# Reshaping a minibinder against an N-acetyltransferase domain protein

Our target is an N-acetyltransferase domain-containing protein from Micromonosporaceae, possibly one domain of a longer chain. Against it we have a 93-residue minibinder.

Here is the target: MGRADNAHRQRWRRPSSARQGDIVTAVVSHVRWPCPDEPGVPARYFWAMAVDTAHQHRGHGRRLLTAVAALARASGELVMWADARESAVGFYVACGARVSGEPYVDDGSGLIVRHVVFTIS

And here is the starting binder: DLLRKIREAVIKLLKKFGFKFDDEDFPPRPRPRDPDNKPERSLTVAVPKSKLSTEQKDEFKKLFGKYRDRLAPPGFDFSPPPDDFVVFTFDFD

The site combines strand, helix and loop. The binder's second strand pairs, backbone to backbone, with target Ala26, Val28 and His30, and its third strand rests on the target helix bearing Arg63, Ala67 and Leu71. Its first helix and first strand reach the target stretch from Ala48 to Thr53.

Keep in mind that every structure and change in binding here is computed, not measured. Each mutant is made from the running best, which at first is the starting design.

## 1. p.Leu43Phe

Following p.Leu43Phe, the binder is predicted to bind far more weakly. Leu43 sits in its second strand, against target Val27. With phenylalanine there, no reliable bound arrangement emerges. Both side chains are hydrophobic, so we might suspect the size and rigidity of the ring. We keep leucine.

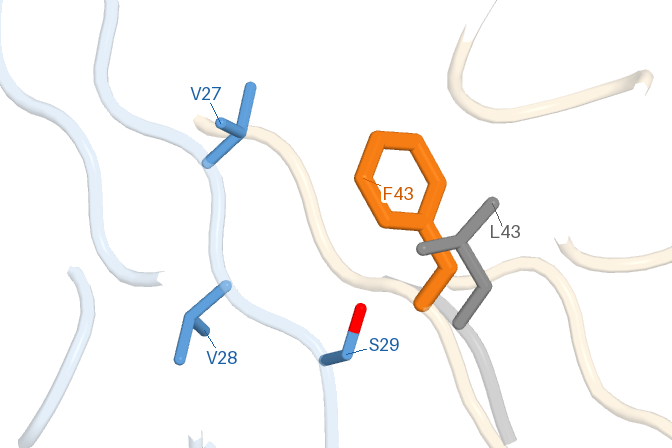
Here is p.Leu43Phe, with the old side chain in gray, the new in orange, and target Val27, Val28 and Ser29 in blue. Each close-up shows one of several predicted models, with close polar atoms joined by dashes; the discussion ignores those that don't recur across predictions.

## 2. p.Val45Trp

The substitution p.Val45Trp renders the binder far less sticky toward the target, as modelled. Val45, in the same binder strand, also leans on target Val27, and the tryptophan mutant cannot be placed with confidence. Perhaps the bulky indole holds the paired strands apart. We set it aside.

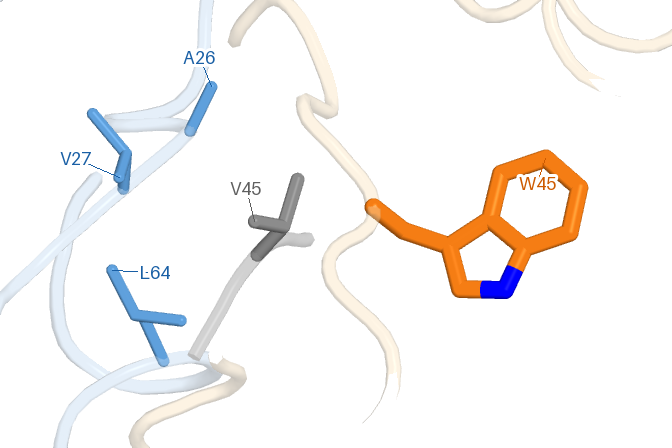
We see p.Val45Trp laid onto the earlier pose, with target Ala26, Val27 and Leu64.

## 3. p.Phe26Trp and p.Leu43Asp

Together, p.Phe26Trp and p.Leu43Asp leave the predicted hold far looser than that of the running best. Binder loop residue Phe26 has no steady target contact beforehand, while Leu43 meets target Val27. The mutant has no dependable pose. A charge against valine could be costly, but we cannot separate the two substitutions, and we keep neither.

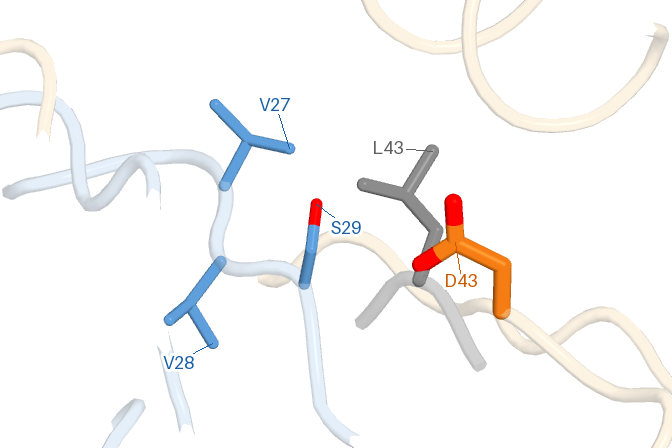
This overlay on the earlier pose shows p.Leu43Asp with target Val27, Val28 and Ser29.

## 4. p.Pro28Tyr

As a result of p.Pro28Tyr, predicted affinity falls sharply. The proline, in a binder loop, has no consistent partner, whereas tyrosine reaches target Trp47 and Ala48. But the binder shifts, and its Phe19, Thr44 and Val87 lose target Ile23, Val68 and Ala67, respectively. The local gain seems to cost too much elsewhere, so proline stays.

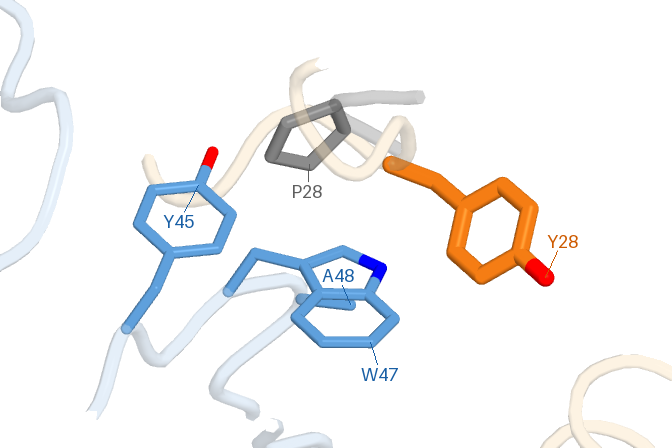
Here p.Pro28Tyr appears with target Tyr45, Trp47 and Ala48.

## 5. p.Glu24Tyr and p.Ser42Ile

Judged against the running best, p.Glu24Tyr with p.Ser42Ile confers greatly diminished predicted binding. Beforehand, the backbone of binder loop residue Glu24 hydrogen-bonds to target Arg85, and Ser42, in the second strand, pairs with target His30. Afterward we have no trustworthy complex to tell us which substitution matters. Both are dropped.

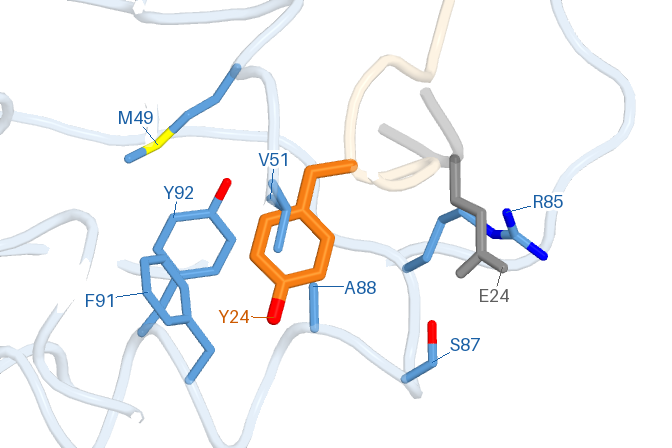
Laid onto the earlier pose, p.Glu24Tyr is shown with target residues including Met49, Val51, Arg85 and Phe91.

## 6. p.Arg31Met and p.Thr44Val

For p.Arg31Met with p.Thr44Val, predicted affinity is severely compromised. Binder loop residue Arg31 only grazes target Tyr45. Thr44, in the second strand, pairs with target Val28, hydrogen-bonds to His30 and rests on Leu64 and Val68. The mutant finds no convincing placement. Valine has threonine's shape without its hydroxyl, so a lost hydrogen bond is plausible, though methionine may contribute. We keep neither.

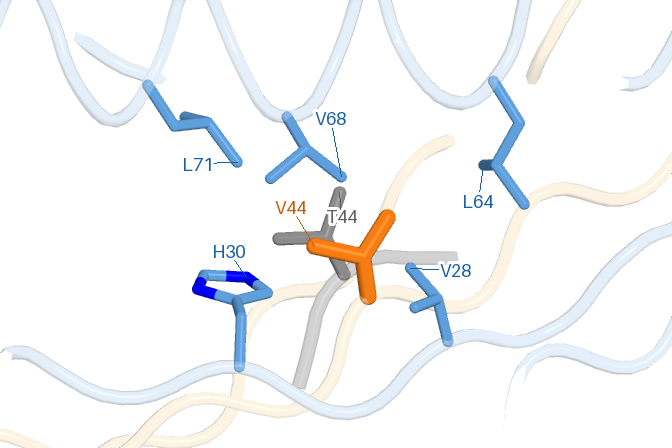
We see p.Thr44Val among target Val28, His30, Leu64, Val68 and Leu71.

## 7. p.Val45Tyr

Following p.Val45Tyr, the binder is expected to bind far more weakly. Where valine lies against target Val27, tyrosine leaves the whole pose uncertain. Two large aromatics now give the same result, suggesting little room at this strand position. The starting design remains the running best.

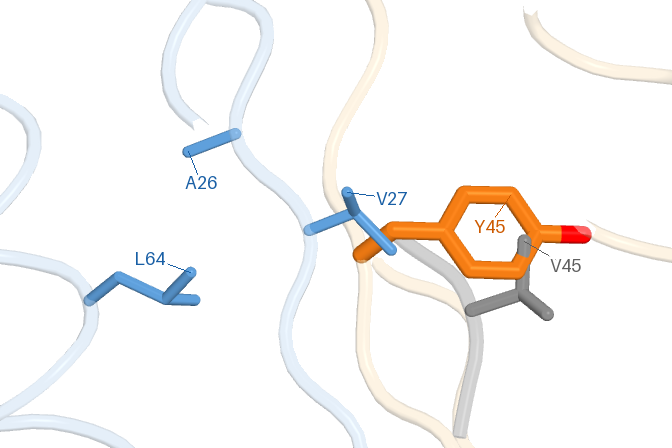
This is p.Val45Tyr beside target Ala26, Val27 and Leu64.

## 8. p.Arg31Pro

In the prediction, p.Arg31Pro renders the binder stickier toward the target. Arginine merely brushes target Tyr45, while proline settles against target Asp106. The pose shifts, the backbone of binder Asp25 gains a hydrogen bond to target Arg85, and binder Phe19 leaves target Ile23. Proline restricts the backbone and may hold this loop in a useful shape. This mutant becomes the running best.

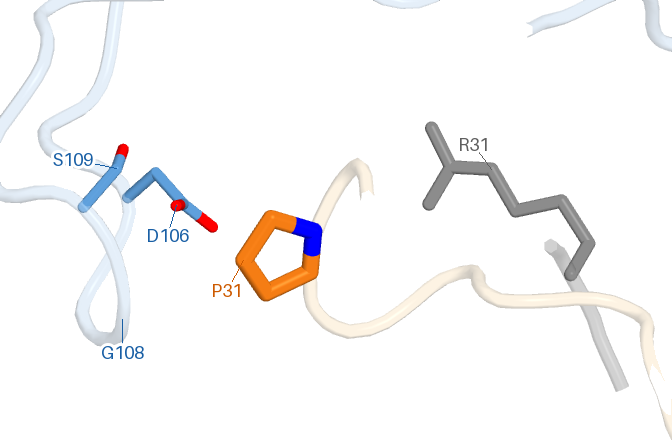
With the old binder laid onto the new pose, p.Arg31Pro appears beside target Asp106, Gly108 and Ser109.

## 9. p.Lys38Tyr and p.Ser42Asn

The pair p.Lys38Tyr and p.Ser42Asn leaves the computed hold looser than that of the running best. In a binder loop, Tyr38 retains lysine's contacts with target Val31 and Trp33 and adds a hydrogen bond to Trp33. Binder Asn42 retains the pairing with target His30 and adds a hydrogen bond to target Arg44. Meanwhile, binder Asp25 loses its bond to target Arg85. These contacts alone cannot assign the blame, and neither substitution stays.

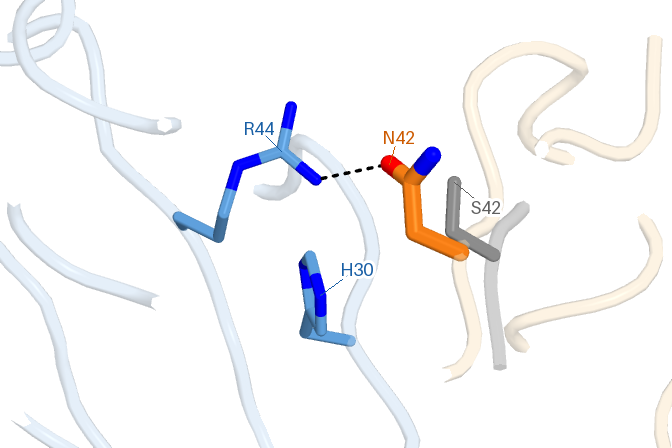
Here is p.Ser42Asn in the double mutant, with target His30 and Arg44.

## 10. p.Ser42Asn

As a result of p.Ser42Asn alone, predicted affinity decreases. Asparagine again preserves serine's contacts with target His30 and reaches target Arg44, so the contacts do not explain the decline. This substitution could account for the previous result, and it shows that an extra hydrogen bond need not help. We keep serine.

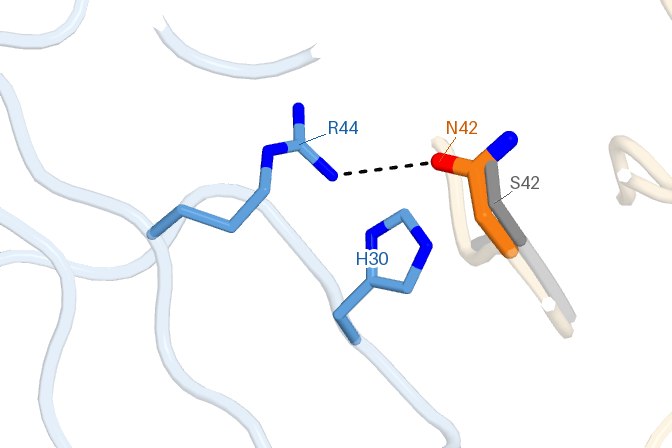
The single substitution p.Ser42Asn is shown with target His30 and Arg44.

## 11. p.Asp25Glu

Judged against the running best, p.Asp25Glu confers essentially no change in predicted binding. This binder loop position gives up its backbone hydrogen bond to target Arg85, and the longer glutamate just skims target Met49 and Arg85. Apparently that bond is dispensable here. With nothing gained, aspartate stays.

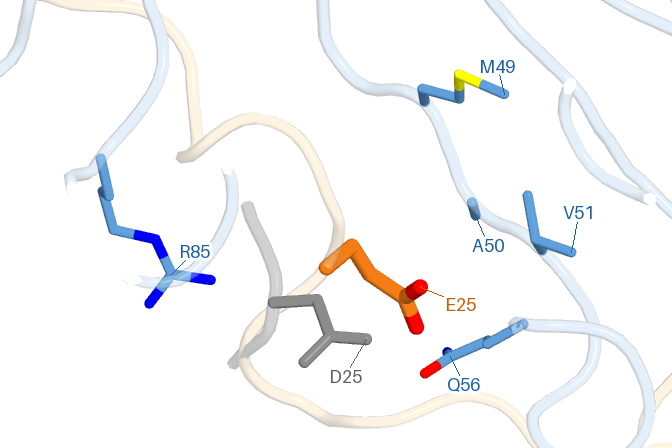
We see p.Asp25Glu with target Met49, Ala50, Val51, Gln56 and Arg85.

## 12. p.Leu3His and p.Asp22Ile

For p.Leu3His with p.Asp22Ile, computed affinity is badly compromised. In the binder's first helix, Leu3 hardly meets target Ser29, whereas histidine hydrogen-bonds to it and contacts target Trp47. In the first strand, Ile22 presses on target Thr53, which aspartate only brushes. Binder Pro31 gains target Tyr45, and Asp25 loses its bond to target Arg85. A picture made mostly of gains does not explain so large a fall. We drop both.

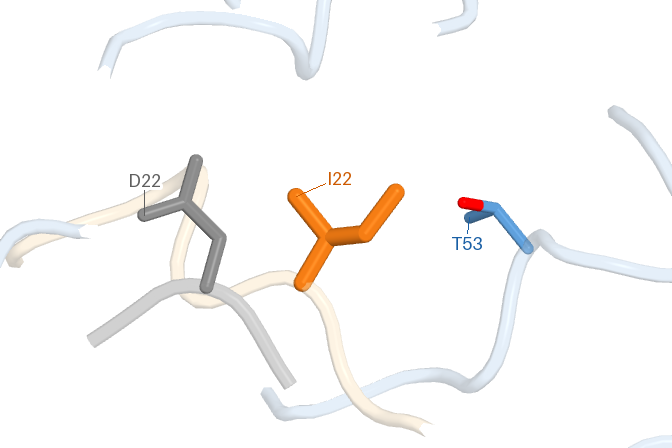
This view shows p.Asp22Ile next to target Thr53.

## 13. p.Pro31Asp

Following p.Pro31Asp, the modelled binder binds far more weakly. Proline's contact with target Asp106 disappears, and aspartate finds no steady partner. Binder Pro27 and Pro30 pick up target Asp83 and Trp33, respectively, while Asp25 loses its bond to target Arg85. A freer loop, or repulsion from target Asp106 and Asp107, could be responsible. Proline stays.

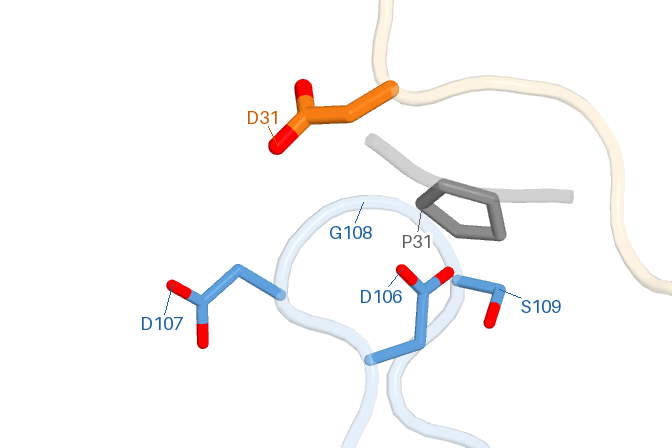
Here p.Pro31Asp appears with target Asp106, Asp107, Gly108 and Ser109.

## 14. p.Phe26Pro and p.Ser42Asn

Combining p.Phe26Pro and p.Ser42Asn is predicted to render the binder far less sticky. In the running best, loop residue Phe26 lies against target Met49 and Tyr92; proline touches target Arg85 instead. Binder Asn42 again keeps target His30 and adds Arg44. The decline exceeds that of p.Ser42Asn alone, suggesting a further cost from removing the ring or constraining the backbone here. Neither goes forward.

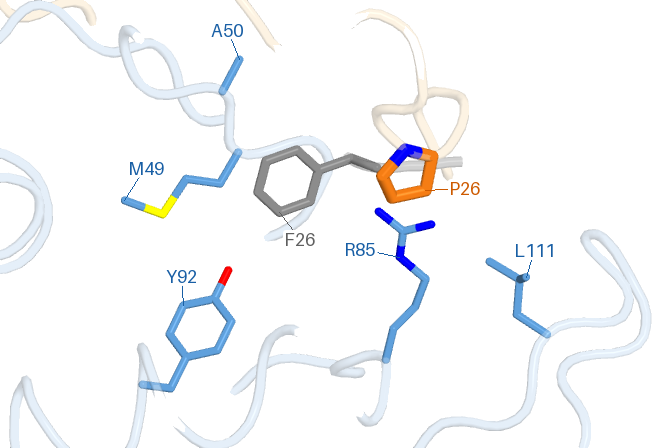
We see p.Phe26Pro among target Met49, Ala50, Arg85, Tyr92 and Leu111.

## 15. p.Phe21Met and p.Glu24Leu

Together, p.Phe21Met and p.Glu24Leu leave the predicted hold tighter than that of the running best. In the binder's first strand, Met21 keeps phenylalanine's contacts with target Ala50, Val51 and Asp52, and adds Thr25. In the following loop, Glu24 by now only grazes target Arg85. Leucine nestles against target Met49, Val51 and Phe91, and its backbone hydrogen-bonds to Arg85 and the Met49 backbone.

Notice the neighbors, too. Binder Asp22 now pairs with the backbone of target Val51 and hydrogen-bonds to Thr53, and binder Phe19 reaches target Asp52, although binder Asp25 loses its bond to target Arg85. Flexible methionine and nonpolar leucine may let this segment lie closer along a largely hydrophobic surface. We cannot credit either alone, and both join p.Arg31Pro in the running best.

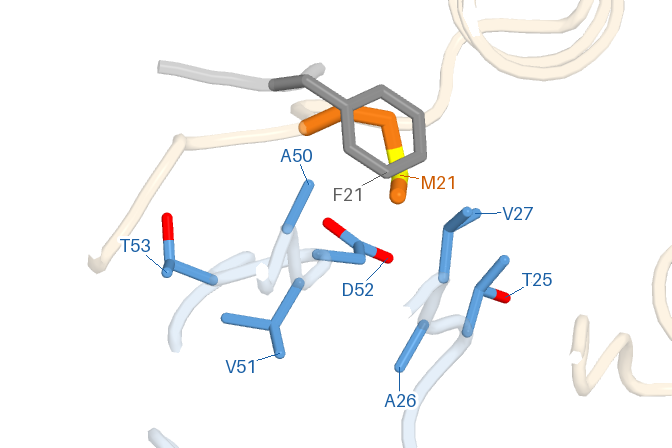
This is p.Phe21Met with target residues including Thr25, Ala50, Val51 and Asp52.

## 16. p.Lys20Glu

With p.Lys20Glu, predicted affinity holds about level. This binder loop residue keeps its backbone pairing with target Thr53, while another backbone hydrogen bond moves from target Asp52 to Thr53. Working through the backbone may be why the position tolerates charge reversal. We stay with lysine.

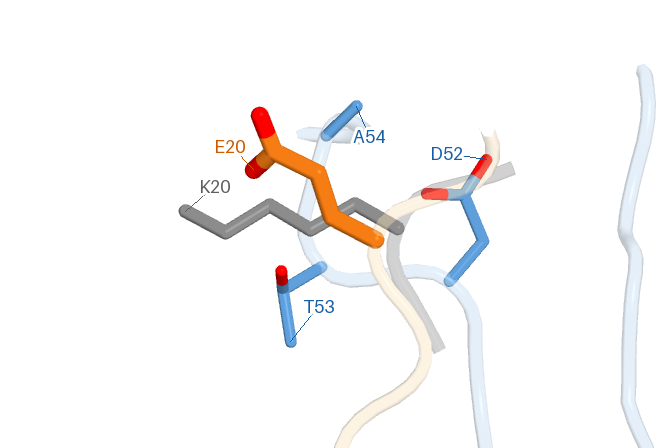
Here p.Lys20Glu sits beside target Asp52, Thr53 and Ala54.

## 17. p.Val45Ala

Judged against the running best, p.Val45Ala confers improved predicted binding. Valine presses on target Val27, whereas alanine only lightly touches target Ala26, Val27 and Leu64. Binder Thr89 also loses target Leu71, so added contact is not the explanation. Recall tryptophan and tyrosine here: all three results fit a cramped position where a small side chain lets the strands pair comfortably. Alanine enters the running best.

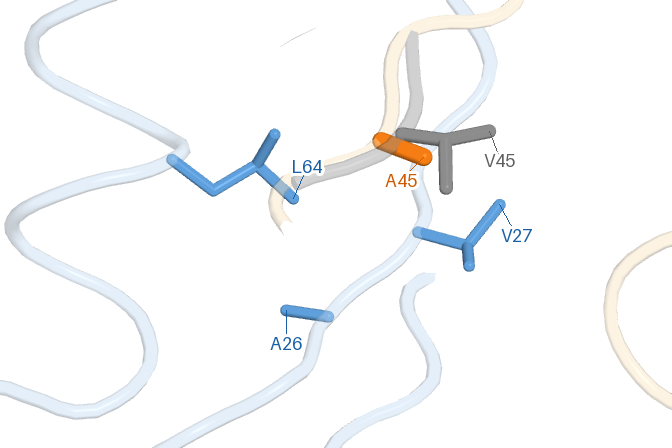
We see p.Val45Ala with target Ala26, Val27 and Leu64.

## 18. p.Asp22Glu

For p.Asp22Glu, predicted affinity is heavily compromised. Like aspartate, glutamate in the binder's first strand pairs with target Val51 and rests on Thr53, and binder Lys20 even gains a backbone hydrogen bond to target Thr53. But binder Thr44, Ala46 and Val87 lose target Val68, Leu64 and Ala67, respectively. One extra methylene may disturb the seating on that helix, though the local contacts do not show how. Aspartate stays.

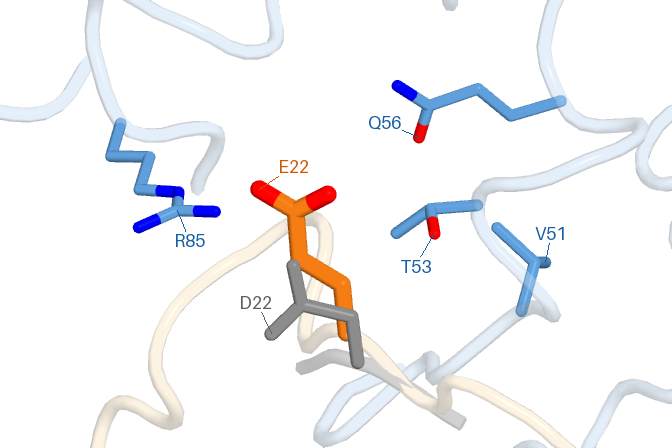
This view shows p.Asp22Glu with target Val51, Thr53, Gln56 and Arg85.

## 19. p.Pro48Val

Following p.Pro48Val, the binder is predicted to bind far more weakly. Pro48, in its second strand, fits against target Ile23 and Thr25, and the valine mutant yields no credible pose. Since valine is also nonpolar, proline's ring shape or backbone constraint probably matters. We keep proline.

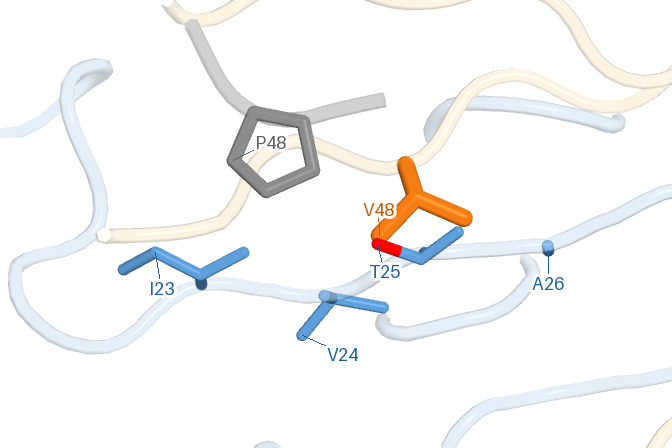
Laid onto the earlier pose, p.Pro48Val appears with target Ile23, Val24, Thr25 and Ala26.

## What this target wants from a binder

The best design overall is mutant 17, carrying p.Phe21Met, p.Glu24Leu, p.Arg31Pro and p.Val45Ala. It is predicted to bind far better than the starting design, and its interface is modelled with confidence.

Here is its sequence: DLLRKIREAVIKLLKKFGFKMDDLDFPPRPPPRDPDNKPERSLTAAVPKSKLSTEQKDEFKKLFGKYRDRLAPPGFDFSPPPDDFVVFTFDFD

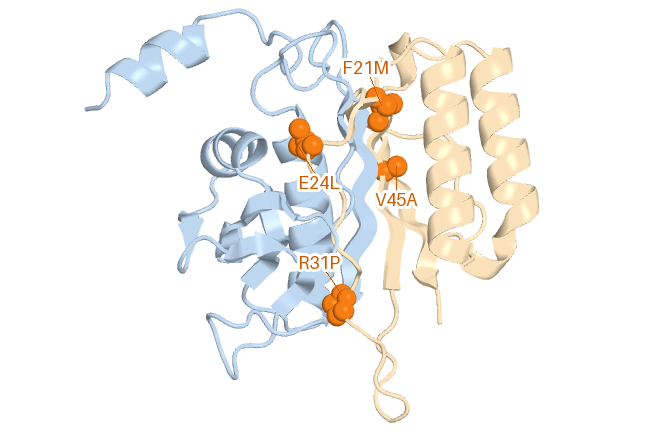
The whole final complex shows the target in pale blue and the binder in pale orange, with side chains that differ from the start as orange spheres.

So what do we take away? The predictions favor backbone pairing along two stretches of the target. In one, binder Ser42, Thr44 and Ala46 pair with target His30, Val28 and Ala26. That binder strand does best with serine at 42, leucine at 43, a small alanine at 45 and proline at 48. Binder Thr44, Ala46, Phe85 and Val87 cover the neighboring target helix.

In the other, binder positions 20, 22 and 24 pair with target Thr53, Val51 and Met49. Here the predictions favor nonpolar Met21 and Leu24 together and the short aspartate at 22, while accepting either charge at 20. Further along the binder, they accept either acidic residue at 25, seem to prefer keeping Phe26, and favor proline at 31, which ends up against target Val31, Trp33 and Tyr45.

They argue against aromatic bulk at binder positions 43 and 45, tyrosine at 28, aspartate at 31, asparagine at 42 and glutamate at 22. And they warn us away from a new local contact that comes at the expense of the binder's seat on the target helix.